# Reading a minibinder interface one mutation at a time

The starting design is a helical minibinder of 69 residues that rests its second and third helices against a trafficking protein particle complex subunit from Phaeodactylum tricornutum.

Target sequence: MSQAQSALLLVIVGRNEPLYEANLLASANNSTAAQLQQSETMTRQNYFVTHSALDLVEKAAFTTHSMYLRVVDKVNQQQVSAFLTAGHTKFMLLHGGHRHRHNEDTIRGFFQDLYELYVKVPLNPLRPYDSPIRSDNFNRRVRALANRYFA

Starting binder: SRRARIARLDQIARQIMRERDPEEKFELYAEFYYLFLKYGVRSRRAKRILKELIRQYHRERRRQERARQ

The two are predicted to dock like this:
């Protein structure tokens, strides 16, 4: 019987635009066509839930001086945790479902290390601020970081 | 084309406004956002529509949660 899909989805959002998205849940290479279609549907839903939580970040930011905002939204058995940088970039992590709910210390550590990686991303000086992050090196480092914290 | 991508997003937005079934509406929200990302449309119109849809989504969630209490 198919279980409810676990989620581990990172979205980095600038002022008003997504800059980077990564599904960090390990893929099964032996999935059937039906499982792949169901996975794509769940992925679309997960992206929307994660982005929609941005409306809740402003309220959470009012209650703390910390960049780590903790859980800002809960939807079904999933949670969205957020981290708001001084430059108004948001790190949004959707996590939860069966066996993938992670404690606050793990998520805080991941966000702190992600922030250090993020501030080191070289920006093309000709691109506007809030440009998408398309670096393959950044993507590999994000995925390696996620493996360290969530595997 | 860019015009066709924007028109598709407008079509879905109109479907969302008319849909009454919460489950079907949620799937339409998800489809809108997925295509918004996939198409790469960053127009002010598309961003405004997305922001309005997200606000509507949260209002409906709060209403449904109150009705269950």

All structures and binding effects described here are inferred by computation, not observed in experiments.

The binder sits mainly on the target helix that includes R44 through L56. Binder residues F26, Y29, Y33, I54 and Y57 gather around target F48. Elsewhere, binder R42 and K47 form salt bridges with target E17, and binder R61 forms one with target D73. Each step mutates the reference, meaning the best design so far, and is judged against it.

## Step 1: Y57H

Problem: Should we worry that Y57H might wreck binding?

Solution: Yes, binding is predicted to worsen greatly. On binder helix 3, Y57 lies against target F48 and S52. With histidine there, the binder cannot be placed reliably. The smaller, more polar ring probably covers that surface poorly.

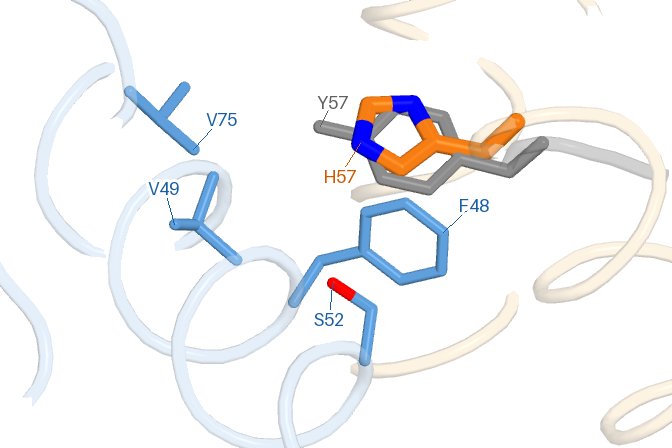
Y57H, with the old side chain in gray, the new one in orange, and target F48, V49, S52 and V75 in blue. Only one of the repeated predictions is pictured each time, with dashes for its possible hydrogen bonds; the text counts only contacts that most of the models share.

## Step 2: I54S

Problem: How does I54S alter the interaction with the target?

Solution: The predicted interaction is sharply diminished. Binder I54, also on helix 3, contacts target F48, S52 and D55, whereas the mutant has no dependable bound arrangement. Serine likely removes nonpolar bulk needed where the helices meet.

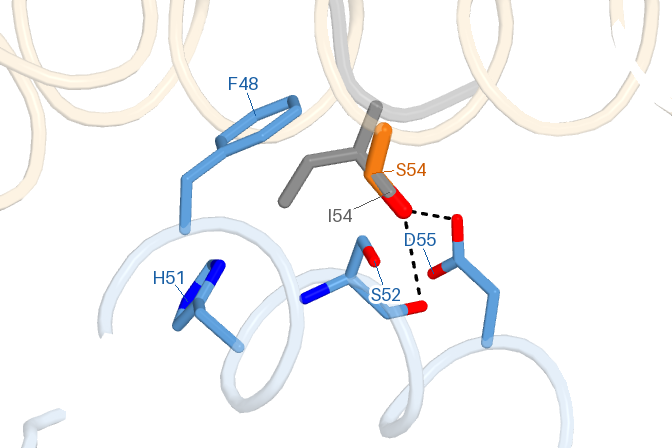
I54S beside target F48, H51, S52 and D55.

## Step 3: L50F

Problem: For binding, is L50F an upgrade or a downgrade?

Solution: A predicted downgrade. L50, on binder helix 3, only grazes target H51, and phenylalanine finds no lasting target contact despite its size. The contacts do little to explain the decline.

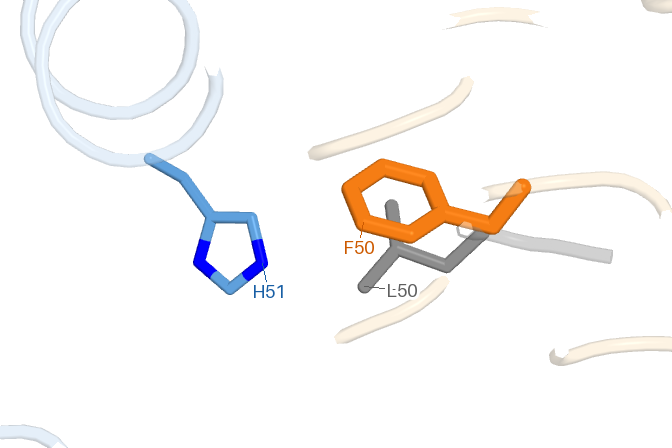
L50F shown with target H51.

## Step 4: A30L

Problem: Is there reason to fear that A30L harms binding?

Solution: Yes, binding is expected to weaken. A30, on binder helix 2, nestles against target R44 and Q45. Leucine leaves the binder's placement uncertain, suggesting that a spot suited to a methyl group has no room for a branched chain.

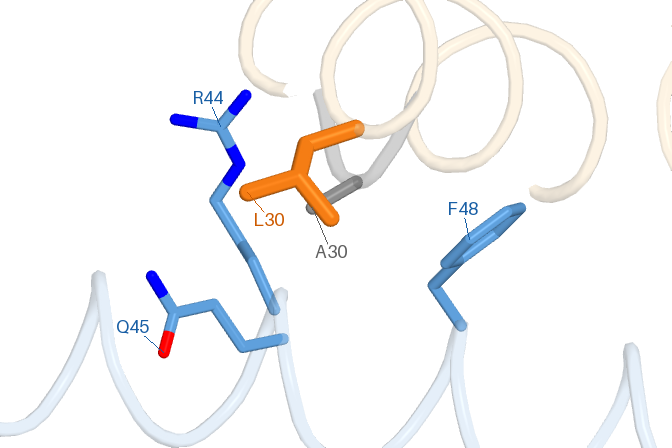
A30L beside target R44, Q45 and F48.

## Step 5: L50Q

Problem: What does L50Q do to the interaction?

Solution: It diminishes the modelled interaction. Glutamine makes no steady replacement for leucine's light touch on target H51, and binder H58 loses contact with target D55. Since both an aromatic and a polar replacement fare worse, leucine may help support the binder's own helix packing.

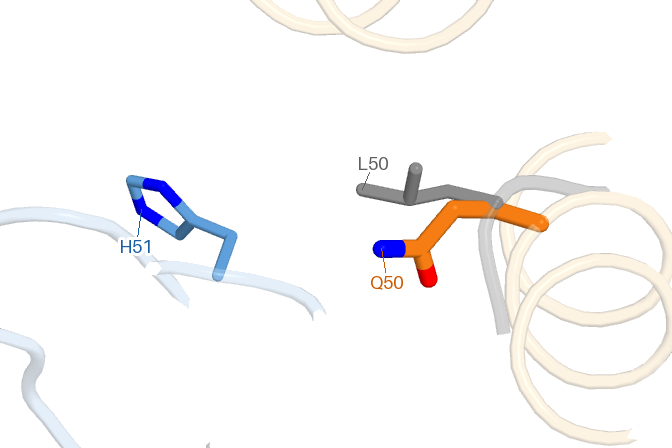
L50Q shown with target H51.

## Step 6: A30Q

Problem: Does A30Q upgrade or downgrade binding?

Solution: It is computed to be a downgrade. Alanine's close fit against target R44 and Q45 again gives way to an uncertain complex. Polar glutamine and nonpolar leucine are both larger than alanine, so size is the likely problem.

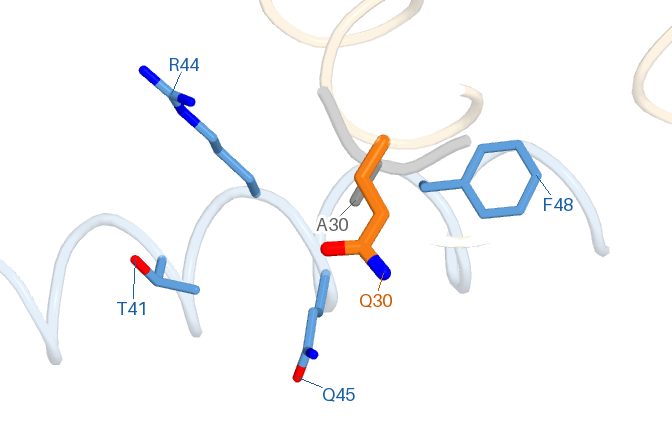
A30Q with target T41, R44, Q45 and F48.

## Step 7: I54H

Problem: Could I54H spoil binding?

Solution: Yes, predicted binding becomes far worse. Isoleucine fits against target F48, S52 and D55, but histidine yields no trustworthy complex. Together with the serine result, this suggests that bulk alone is insufficient and that the site prefers an aliphatic side chain.

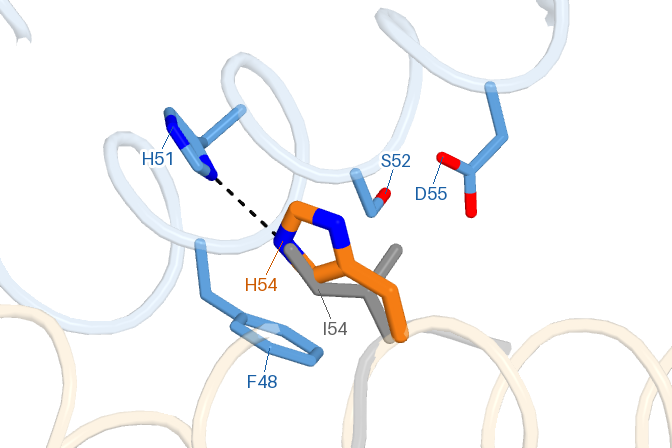
I54H beside target F48, H51, S52 and D55.

## Step 8: F26Y

Problem: How does the interaction respond to F26Y?

Solution: It is predicted to weaken, so the starting design remains the reference. F26, on binder helix 2, touches target Q45, F48 and V49. Tyrosine keeps Q45 and V49 but loses F48. Accommodating the added hydroxyl may shift the ring away from this central residue.

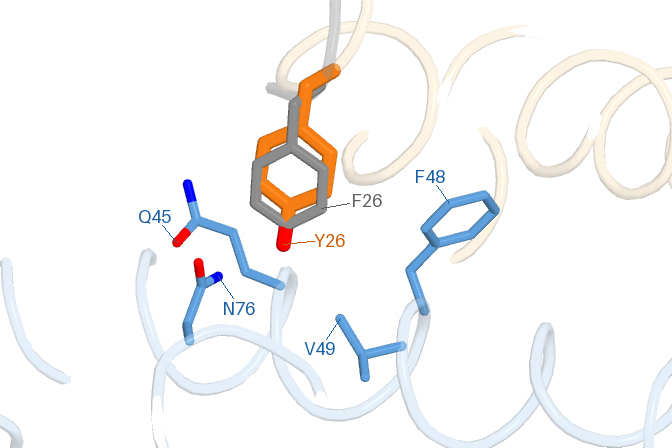
F26Y with target Q45, F48, V49 and N76.

## Step 9: L37R

Problem: Is the L37R variant an upgrade or a downgrade?

Solution: A large predicted upgrade. On binder helix 2, L37 leans on target P18, while arginine reaches target E21 and forms a salt bridge. Binder R42 stops packing against target E17, and binder I54 against target F48, but the new charge pair appears to outweigh those losses. L37R is carried forward in the new reference.

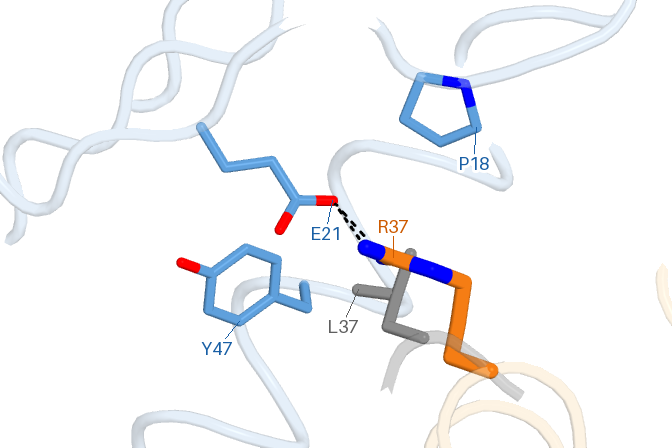
L37R with target P18, E21 and Y47.

## Step 10: K47L

Problem: Should we be concerned about binding after K47L?

Solution: No, predicted binding stays about the same. Although K47 on binder helix 3 pairs with target E17 in the starting design, it merely brushes E17 in the current reference. Leucine has no persistent target contact, but there seems little left to lose. The reference keeps lysine.

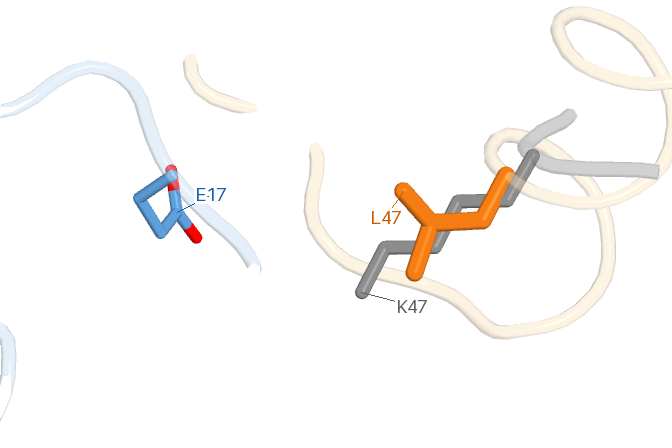
K47L shown with target E17.

## Step 11: Y33N

Problem: How does Y33N change the interaction?

Solution: The computed interaction is greatly diminished. Y33, on binder helix 2, lies against target Y47, F48 and H51 and hydrogen-bonds to H51. Asparagine retains only the F48 contact. It can form hydrogen bonds in principle, but is probably too short to reach H51 or fill this aromatic patch.

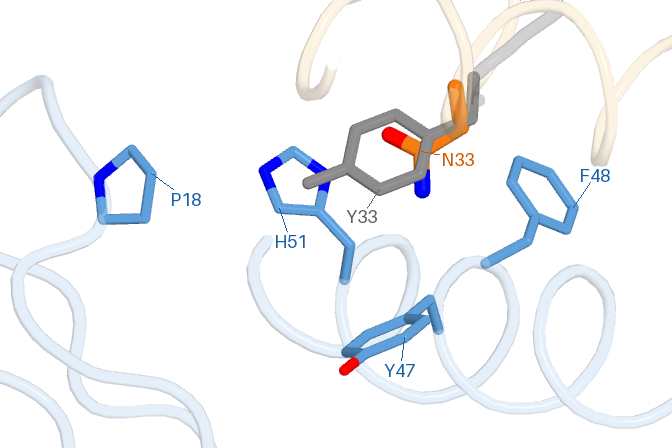
Y33N with target P18, Y47, F48 and H51.

## Step 12: F26L

Problem: Does F26L count as an upgrade or a downgrade?

Solution: An upgrade in predicted binding. Leucine keeps phenylalanine's contacts with target Q45 and F48 and gives up V49, while binder I54 regains its contact with F48. Tyrosine makes the opposite trade and fares worse, which suggests that F48 matters more here than V49. F26L joins L37R in the reference.

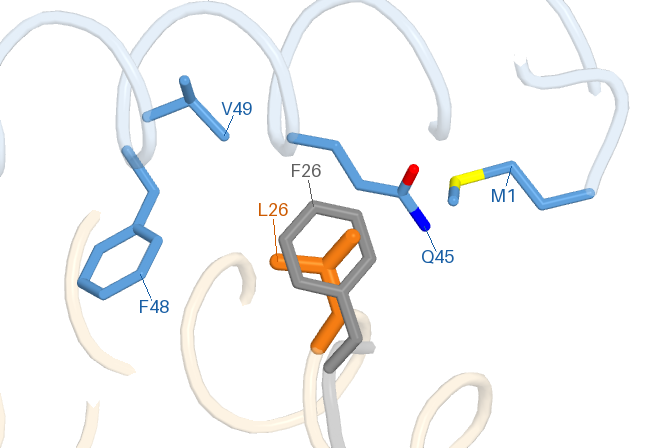
F26L with target M1, Q45, F48 and V49.

## Step 13: Y34H

Problem: Is Y34H a threat to binding?

Solution: No, it is predicted to leave binding much as it is. Tyrosine and histidine both rest against target R44 from this position on binder helix 2, so either ring seems adequate. The mutation is not kept.

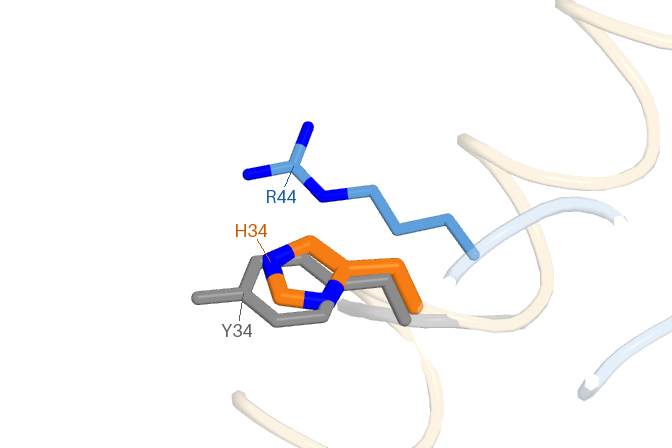
Y34H beside target R44.

## Step 14: E31D

Problem: What effect does E31D have on the interaction?

Solution: The modelled interaction is essentially unaltered in strength. E31, on binder helix 2, has no stable target partner, whereas aspartate forms a salt bridge with target R44. The cost of displacing water from the charges may cancel the gain. The reference keeps glutamate.

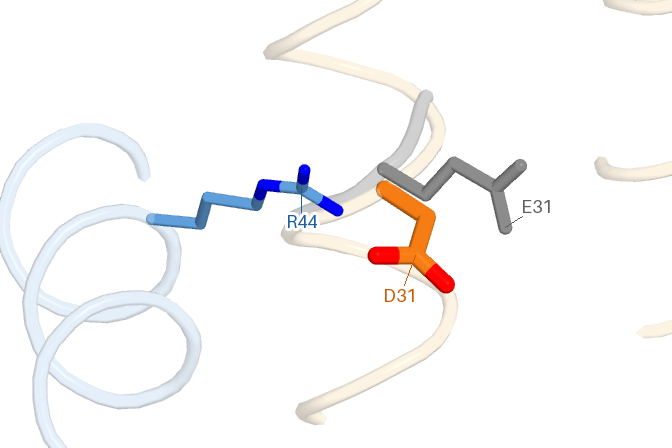
E31D beside target R44.

## Step 15: V41R

Problem: For binding, is V41R a move up or down?

Solution: Neither, as the prediction is a sideways move. V41, in the loop between binder helices 2 and 3, makes no sustained target contact. Arginine adds a salt bridge with target E17, but restraining a long, flexible side chain may offset the benefit. Valine stays.

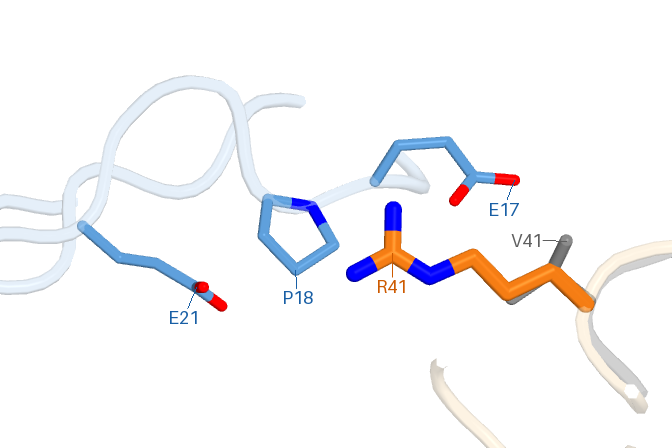
V41R with target E17, P18 and E21.

## Step 16: Y57L

Problem: Should we worry about losing binding with Y57L?

Solution: Yes, binding is predicted to worsen. Leucine preserves tyrosine's contact with target F48 but loses S52. Binder R61 also loses its hydrogen bond to the backbone of target K74, and binder R62 comes near the like-charged target K59. Given the histidine result too, this position seems to need tyrosine's reach, and the reference retains it.

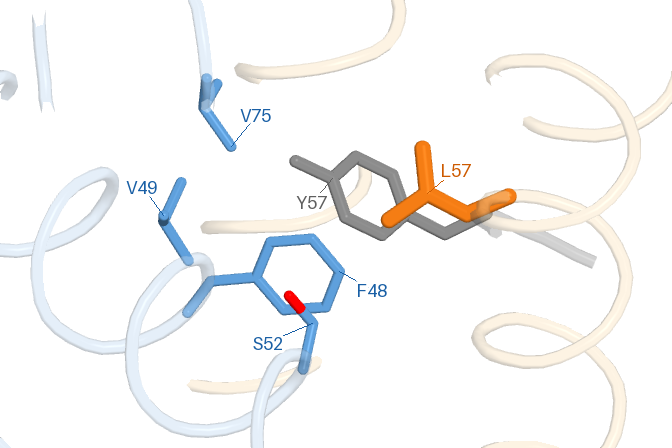
Y57L with target F48, V49, S52 and V75.

## What this target wants

The best design combines F26L+L37R. It is predicted to bind far better than the start, and its interface is modelled with confidence.

Final binder: SRRARIARLDQIARQIMRERDPEEKLELYAEFYYLFRKYGVRSRRAKRILKELIRQYHRERRRQERARQ

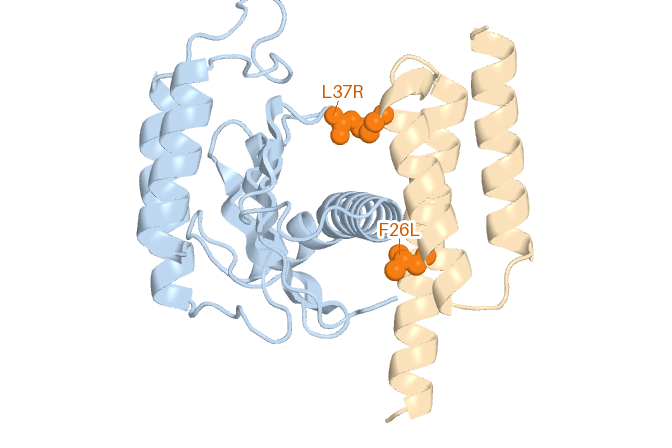
The final complex, with the target in pale blue, the binder in pale orange, and the F26L+L37R side chains as orange spheres.

The predictions favor a hydrophobic cluster around target F48, built from binder L26, Y29, Y33, I54 and Y57. Among the residues tried, leucine suits position 26 and isoleucine suits 54. Tyrosine is preferred at 57 and at 33, where it also hydrogen-bonds to target H51. Position 30 does best with a small alanine against target R44 and Q45.

Around that cluster, the predictions favor arginine at binder position 37, where the final design both pairs with target E21 and touches P18. Binder H58 and R61 hydrogen-bond to the target backbone at S52 and K74, respectively, and R61 pairs with target D73, although no step tests them. Binder positions 31, 34, 41 and 47 tolerate the mutations tried, and an extra salt bridge does not automatically improve predicted binding.

The predictions argue against enlarging binder A30, placing small or polar replacements at 33 or 54, shortening Y57, putting tyrosine at 26, or exchanging L50 for phenylalanine or glutamine.